# Designing a minibinder against a bacterial signal peptidase I

The target was signal peptidase I from Paenibacillus cremeus, of the enzyme family that removes signal peptides from exported proteins.

Target sequence: MQINPIALKRLLSDRGYIHVPSHGISMAPLIRSGDICRFVPIEKLSDLRVGDIILFISNSGDLVGHRYIGTTTREGNVLYVCKGDFNRDSDPPIQADQIIGRMISIRGSKIEIHMSSFWMKIWGSMIVNIPVLSILIQYSIRVKRKLRAMMIHDNEISQ

The starting design was a 64-residue helical minibinder: MKKLTKEEIKELAKAIGALYREARRDGSIDEDDLLEAARDLAPANDEEFNRELYRIIKKYYLED

Structure prediction before any mutation:
């Protein structure tokens, strides 16, 4: 289901915030599928800081919440570069009008985590400044899945 | 700034319901989360429309 980006941006401006559920693993391990993320408007794009998680409409039209890692310039135009924490590579650069809002909190079952917290700022800085960290995260998750599969297989009765 | 039409809000409600469906993989999303999503969309002073927004969100959340 495609979301009208103009309508969503107007809603966010009117309400001052929105809640968006996370799905998939692109922001693992911090944000898990089923977490509810709260986004607020960005008054000026110059207020964005590297490490912020932003909500945007991707070039393929999908609603995405990924970590802002910097800008690039193409033909004199400023483009914004984002990356999922779990992903090896950055997303294709996006234009300013694709950006909807900035994440301020994540809520799981009973615990709400604010992006302004010390530990969340450290995590964001690590993801941005240590690109290999995402590869290590992927490897550790793949190893954990393989070990769990092996344990299930060993315990399974071949009956 | 132009106000959202009710039709635009309904379209957002459908998309939000589908997003919640995709996100429920762990079973951590419940009816309170759907109510919150409806309140996020709700214009003031129209309780019948706000109930319809929840119905739309829930429909798309439950739809396969």
């Amino acid at each position: 289901m495609q979301i009208n980006p103009i309508a969503l941006k107007r809603l966010l401006s009117d309400r001052g915030y929105i809640h968006v559920p996370s799905h998939g693993i692109s922001m693992a391990p911090l944000i898990r599928s089923g977490d509810i993320c709260r986004f607020v408007p960005i008054e000026k794009l110059s207020d964005l800081r590297v490490g912020d998680i932003i909500l945007f409409i991707s070039n393929s039209g999908d609603l995405v919440g990924h970590r802002y890692i910097g800008t690039t310039t193409r033909e004199g135009n400023v483009l914004y570069v984002c990356k999922g924490d779990f992903n090896r590579d950055s997303d294709p650069p996006i234009q300013a009008d694709q950006i909807i809002g900035r994440m301020i909190s994540i809520r799981g079952s009973k615990i709400e985590i604010h992006m302004s917290s010390f530990w969340m700022k450290i995590w964001g800085s690590m993801i941005v400044n240590i690109p290999v960290l995402s590869i290590l995260i992927q490897y550790s998750i793949r190893v954990k899945r393989k070990l769990r599969a092996m344990m299930i297989h060993d315990n399974e009765i071949s009956q | 700034m132009k106000k959202l039409t009710k039709e635009e809000i309904k379209e957002l409600a459908k998309a939000i319901g589908a997003l919640y469906r995709e996100a429920r993989r762990d079973g951590s999303i419940d009816e309170d989360d759907l109510l919150e999503a409806a309140r996020d969309l709700a214009p003031a002073n129209d309780e019948e429309f706000n109930r319809e927004l929840y119905r739309i969100i829930k429909k798309y959340y439950l739809e396969d």

The site ran from the target's N-terminal region (M1, I3 and a helix bearing A7, R10, L11 and R15) across strands and loops carrying H19, P21, H23, S33, G34, I36 and R107. All structures and effects on binding were computed, not measured. Every mutation was made in the binder, on the running best.

1. S28→K replaced a loop serine that grazed target G34. In the modelled complex, the variant bound more favorably than the starting design and became the running best. The lysine made no steady contact, and although binder D40 gained packing on target I18, other contacts lapsed, leaving the improvement unexplained.

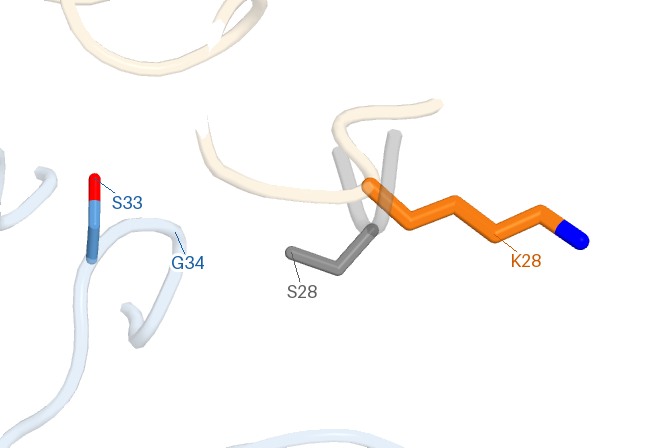
S28→K near target S33 and G34, with the old side chain gray, the new one orange and target residues blue. Only one of the repeated predictions is pictured each time, with dashes for its possible hydrogen bonds; the text goes by what most predictions agree on, which may be fewer bonds.

2. L19→N and E22→H changed first-helix residues that rested on target P21 and H23, respectively. Predicted binding went down, and neither was kept. Both contacts survived and the asparagine also reached target L63, so the contacts offered no clear cause.

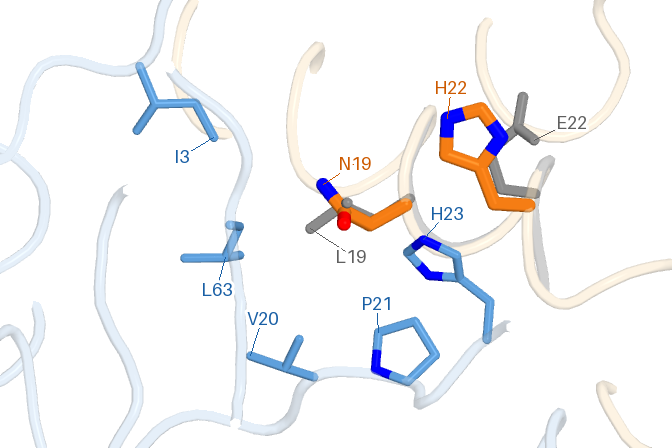
L19→N and E22→H beside target P21, H23 and L63.

3. D26→S altered a residue lying against target S33, and D33→V one that packed on target I36 and formed a salt bridge with target R107. The computed outcome was a much looser binder, which was set aside. The serine hydrogen-bonded to S33 and the valine still met I36, but the salt bridge was gone. Leaving the arginine without this acidic partner was a plausible cost.

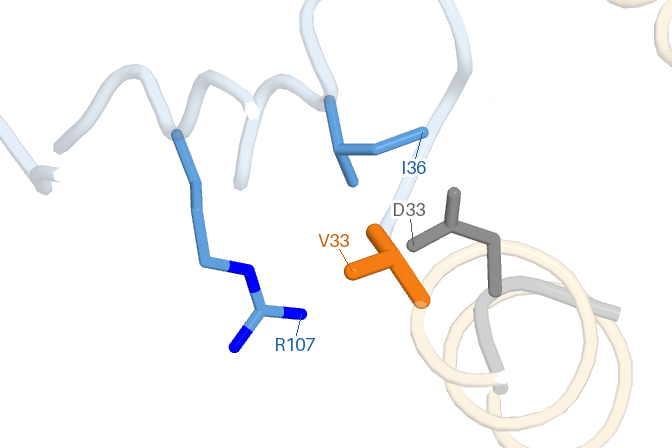
D33→V with target I36 and R107.

4. L19→E and E22→M revisited the positions on target P21 and H23. In the model, this variant bound more favorably than the running best, and both mutations were carried forward. The glutamate packed on target P21 and L63 and hydrogen-bonded to H23, on which the methionine also lay. Binder K28 now bonded to the backbone of target S33. Glutamate's reach, greater than asparagine's, may have let it serve both proline and histidine, though neither mutation was tried alone.

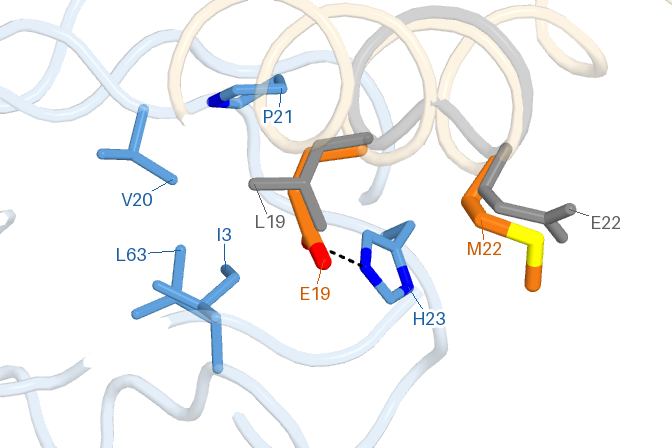
L19→E and E22→M around target P21, H23 and L63.

5. K2→Q changed a residue at the fringe of target R10, while E36→D shortened one that packed on target H19 and paired with R107. Binding was predicted to fall, and the running best stood. The glutamine remained marginal, and the aspartate lost H19 and only brushed R107. The right charge on a shorter side chain apparently could not span the gap.

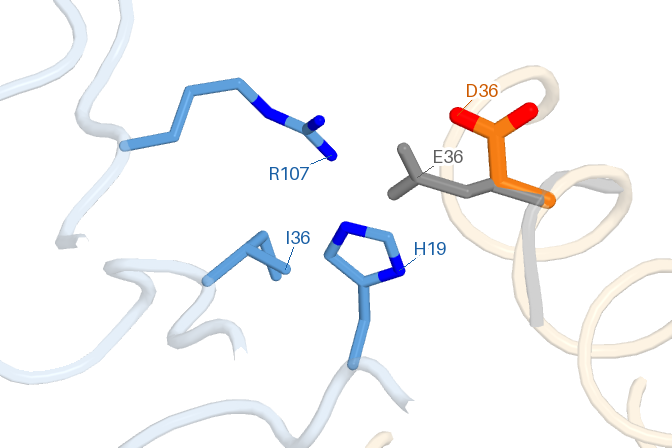
E36→D with target H19, I36 and R107.

6. Y20→F, A23→L and A44→K came together. The tyrosine had packed on target P21 and I36, A23 had touched P21, and A44 had skimmed target R15. The design was predicted to bind far more loosely and was dropped. It could not be placed reliably on the target. Leucine may have crowded the space beside the proline, but the mutations could not be separated.

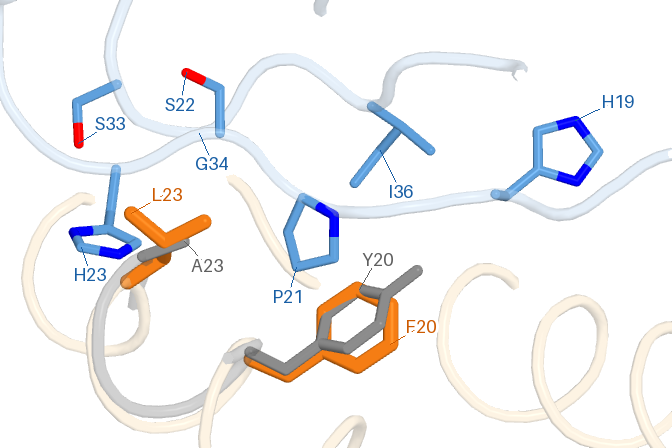
A23→L and Y20→F near target P21, H23 and I36.

7. D26→E lengthened a residue hydrogen-bonded to target S33, and E36→G removed the side chain that met target H19 and R107. The modelled variant bound less favorably than the running best and was not retained. The glutamate touched S33 without the hydrogen bond, and the glycine held no steady contact. Both lost polar interactions could have mattered, as could glycine's tendency to loosen a helix.

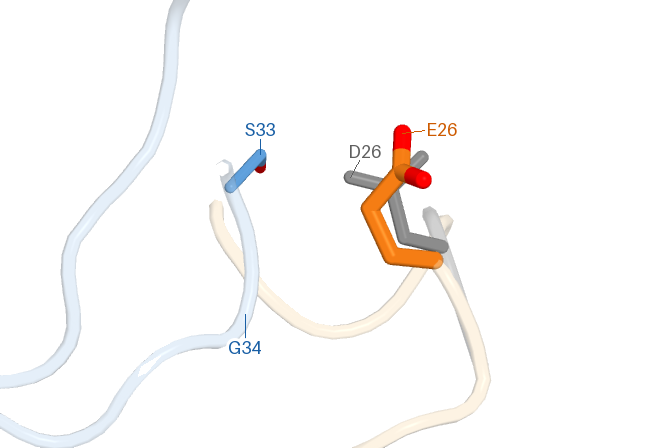
D26→E beside target S33 and G34.

8. L12→M, E19→P and L41→V replaced the leucine on target A7, L8 and L11, the glutamate on target P21, H23 and L63, and a second leucine on L11. Predicted binding fell sharply, with no dependable binding geometry, and the design was discarded. Proline, which lacks a backbone NH, may have disrupted the first helix.

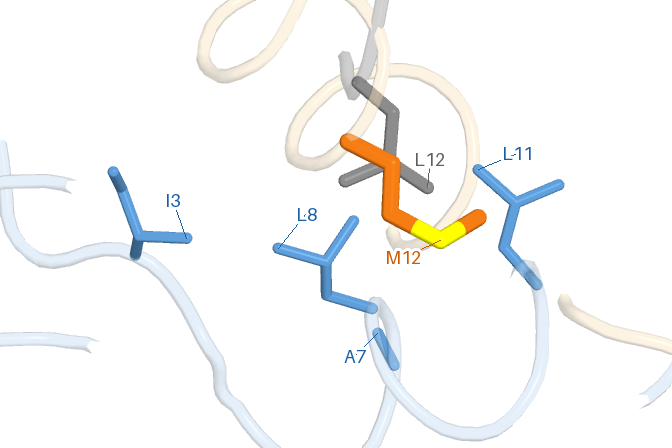
L12→M facing target I3, A7, L8 and L11.

9. Y20→K exchanged the ring on target P21 and I36 for a charged chain, and P43→F changed a loop residue at the edge of target R15. The prediction was a far looser binder, and neither mutation was kept. No arrangement of the complex was trustworthy. Lysine would probably cover that nonpolar patch poorly, and losing the proline may have reshaped the loop.

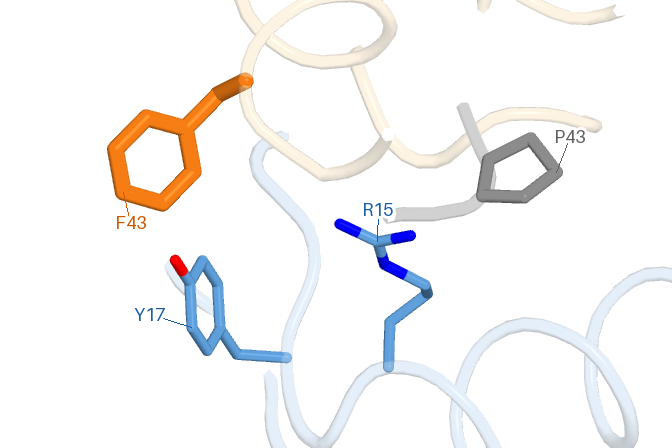
P43→F near target R15 and Y17, with the variant laid onto the earlier design's pose.

10. D26→L replaced the aspartate bonded to target S33, and L41→M the leucine on target L11. In the computed complex, the variant bound much less favorably, so the running best remained. Both new residues still packed on those partners, but the hydrogen bonds to S33 from binder positions 26 and 28 disappeared. Leucine may have suited this polar loop badly, although the methionine could have shared the blame.

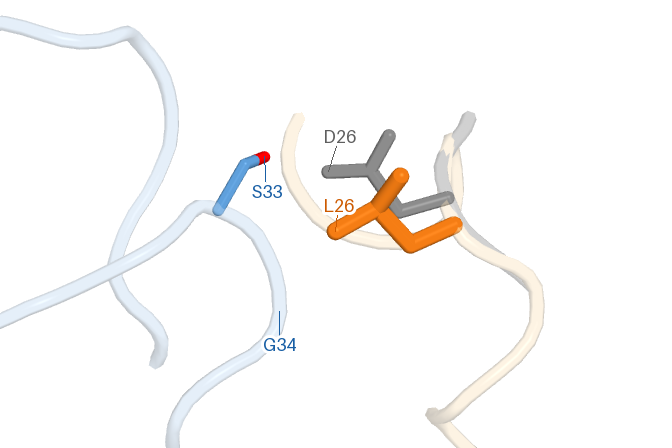
D26→L beside target S33 and G34.

11. L12→M was made alone, at the leucine against target A7, L8 and L11. Predicted binding went down, and leucine was retained. Methionine reached the same residues, so the cost presumably lay in its shape or flexibility. The smaller loss suggested that E19→P or L41→V had contributed in design 8.

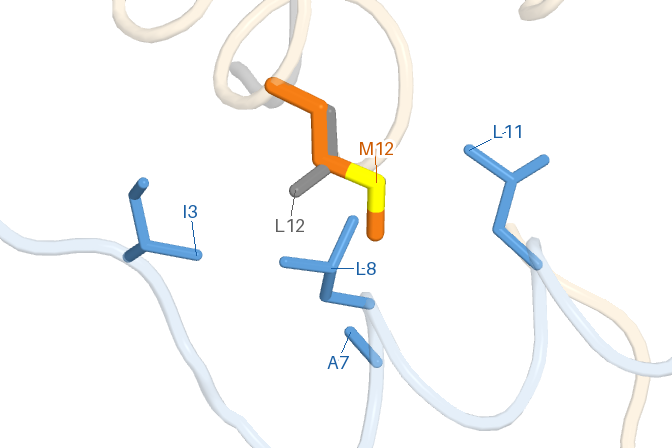
L12→M against target A7, L8 and L11.

12. A23→Y enlarged the alanine on target P21, and D26→K reversed the charge beside target S33. This binder was computed to be far looser and was not kept. The model found no convincing placement. As in design 6, a bulky residue at position 23 may have lacked room.

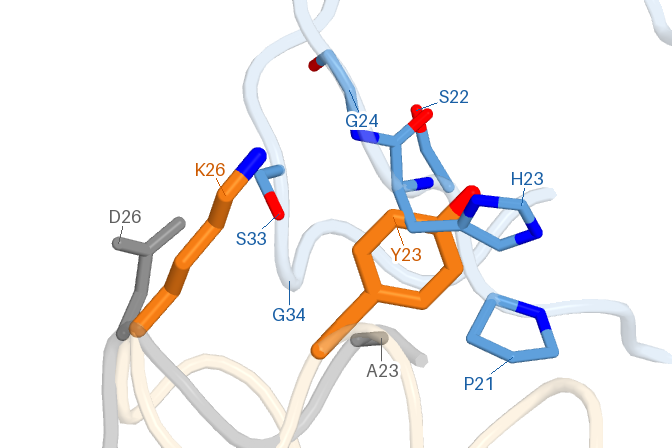
A23→Y and D26→K near target P21, H23 and S33, with the variant laid onto the earlier design's pose.

13. A15→V changed a residue touching target I3. D40→L changed one that packed on target I18 and H19 and hydrogen-bonded to R15 and to both the backbone and side chain of H19. The variant was modelled as binding far less favorably and was abandoned. Its position on the target was uncertain. Leucine cannot make aspartate's side-chain hydrogen bonds, a likely cause, though valine is also a poorer helix former than alanine.

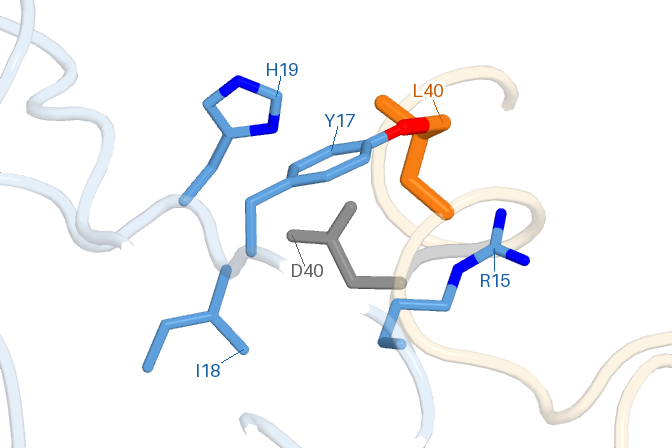
D40→L with target R15, Y17, I18 and H19.

14. I16→M altered a first-helix residue with no steady target contact. Predicted binding stayed about level, and the running best was unchanged. The methionine only grazed target H19, V20 and P21, while hydrogen bonds elsewhere were gained and lost, apparently to little net effect.

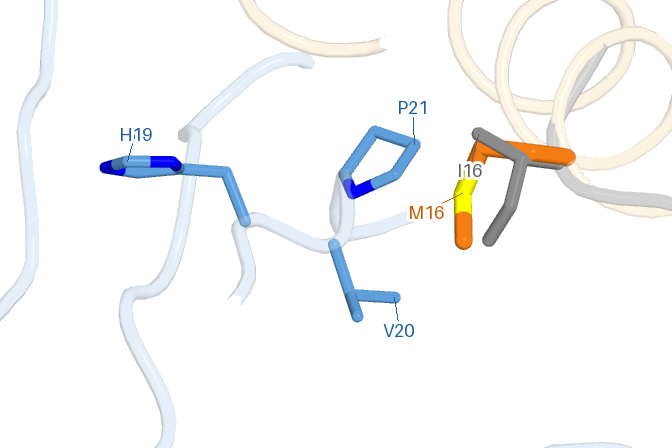
I16→M near target H19, V20 and P21.

15. K2→S, I16→M and D26→S changed the lysine skirting target R10, the isoleucine without steady contact, and the aspartate bonded to target S33. The binder was predicted to be tighter and became the running best with all three mutations. S2 made a backbone hydrogen bond to R10, S26 packed on S33, and binder E36 regained a hydrogen bond to target H19. Since I16→M alone had been neutral, one or both serines probably contributed. The tolerance of S26 here also pointed toward D33→V as the liability in design 3.

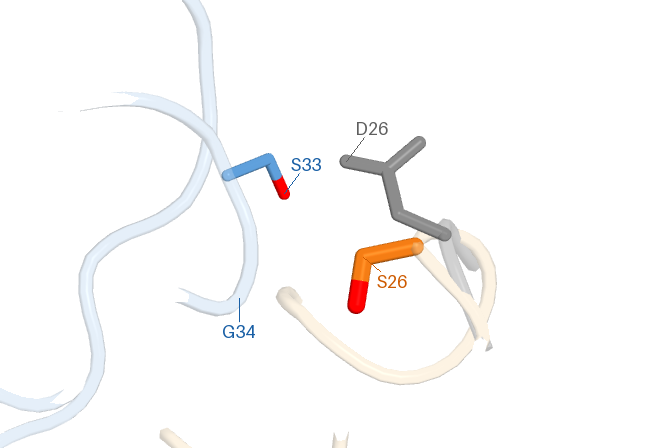
D26→S beside target S33 and G34.

16. L12→I, Y20→V and E36→H changed the residues on the target's N-terminal helix, on its P21 and I36, and on its H19 and R107, respectively. In the model, the variant bound far less favorably than the running best and was discarded. No reliable complex emerged. Weaker nonpolar packing and the removal of an acid could each have contributed.

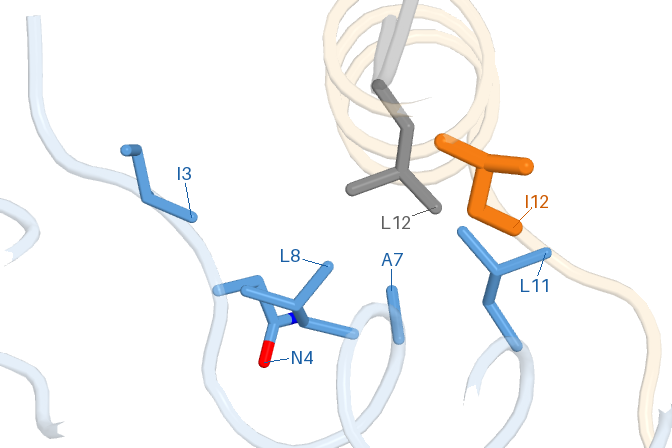
L12→I facing target I3, A7, L8 and L11.

17. K14→Y replaced a lysine that brushed target M1, and E36→K reversed the charge of the glutamate engaging target H19 and R107. Predicted binding dropped steeply, and neither was kept. The tyrosine packed on M1, but K36 scarcely reached H19 and made no salt bridge, while binder D33 lost its packing on target I36. A positive charge near R107 was the likeliest cause.

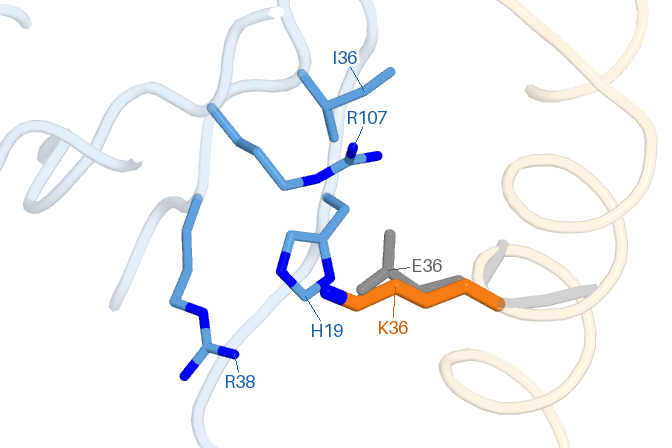
E36→K with target H19, I36, R38 and R107.

The best design overall was design 15, carrying K2→S, I16→M, L19→E, E22→M, D26→S and S28→K. It had a confidently modelled interface and was predicted to bind far better than the start.

Final sequence: MSKLTKEEIKELAKAMGAEYRMARRSGKIDEDDLLEAARDLAPANDEEFNRELYRIIKKYYLED

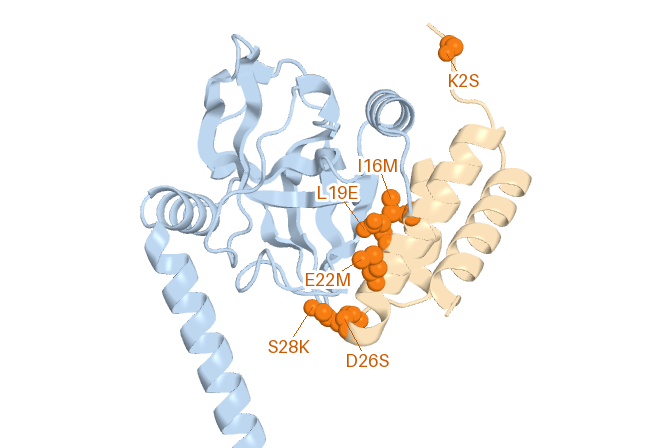
The whole final complex, with the target pale blue, the binder pale orange and side chains that differ from the start as orange spheres.

The predictions favored a binder with both nonpolar and acidic anchors, although most positions were changed only in combination. Binder L4, L12 and L41 covered the target's N-terminal helix, where leucine at 12 outperformed methionine, and binder Y20 lay across target P21 and I36. Binder D33 and the longer E36 paired with target R107, while E36 and D40 hydrogen-bonded to target H19. Around target P21 and H23, the preferred binder pair was E19 with M22. The target's loop suited a small polar residue at binder position 26 and a lysine at 28, which ultimately formed a salt bridge with target D35. The predictions disfavored designs that shortened, neutralized or reversed the acidic anchors, replaced Y20 or L41, enlarged A15 or A23, or put proline into the first helix.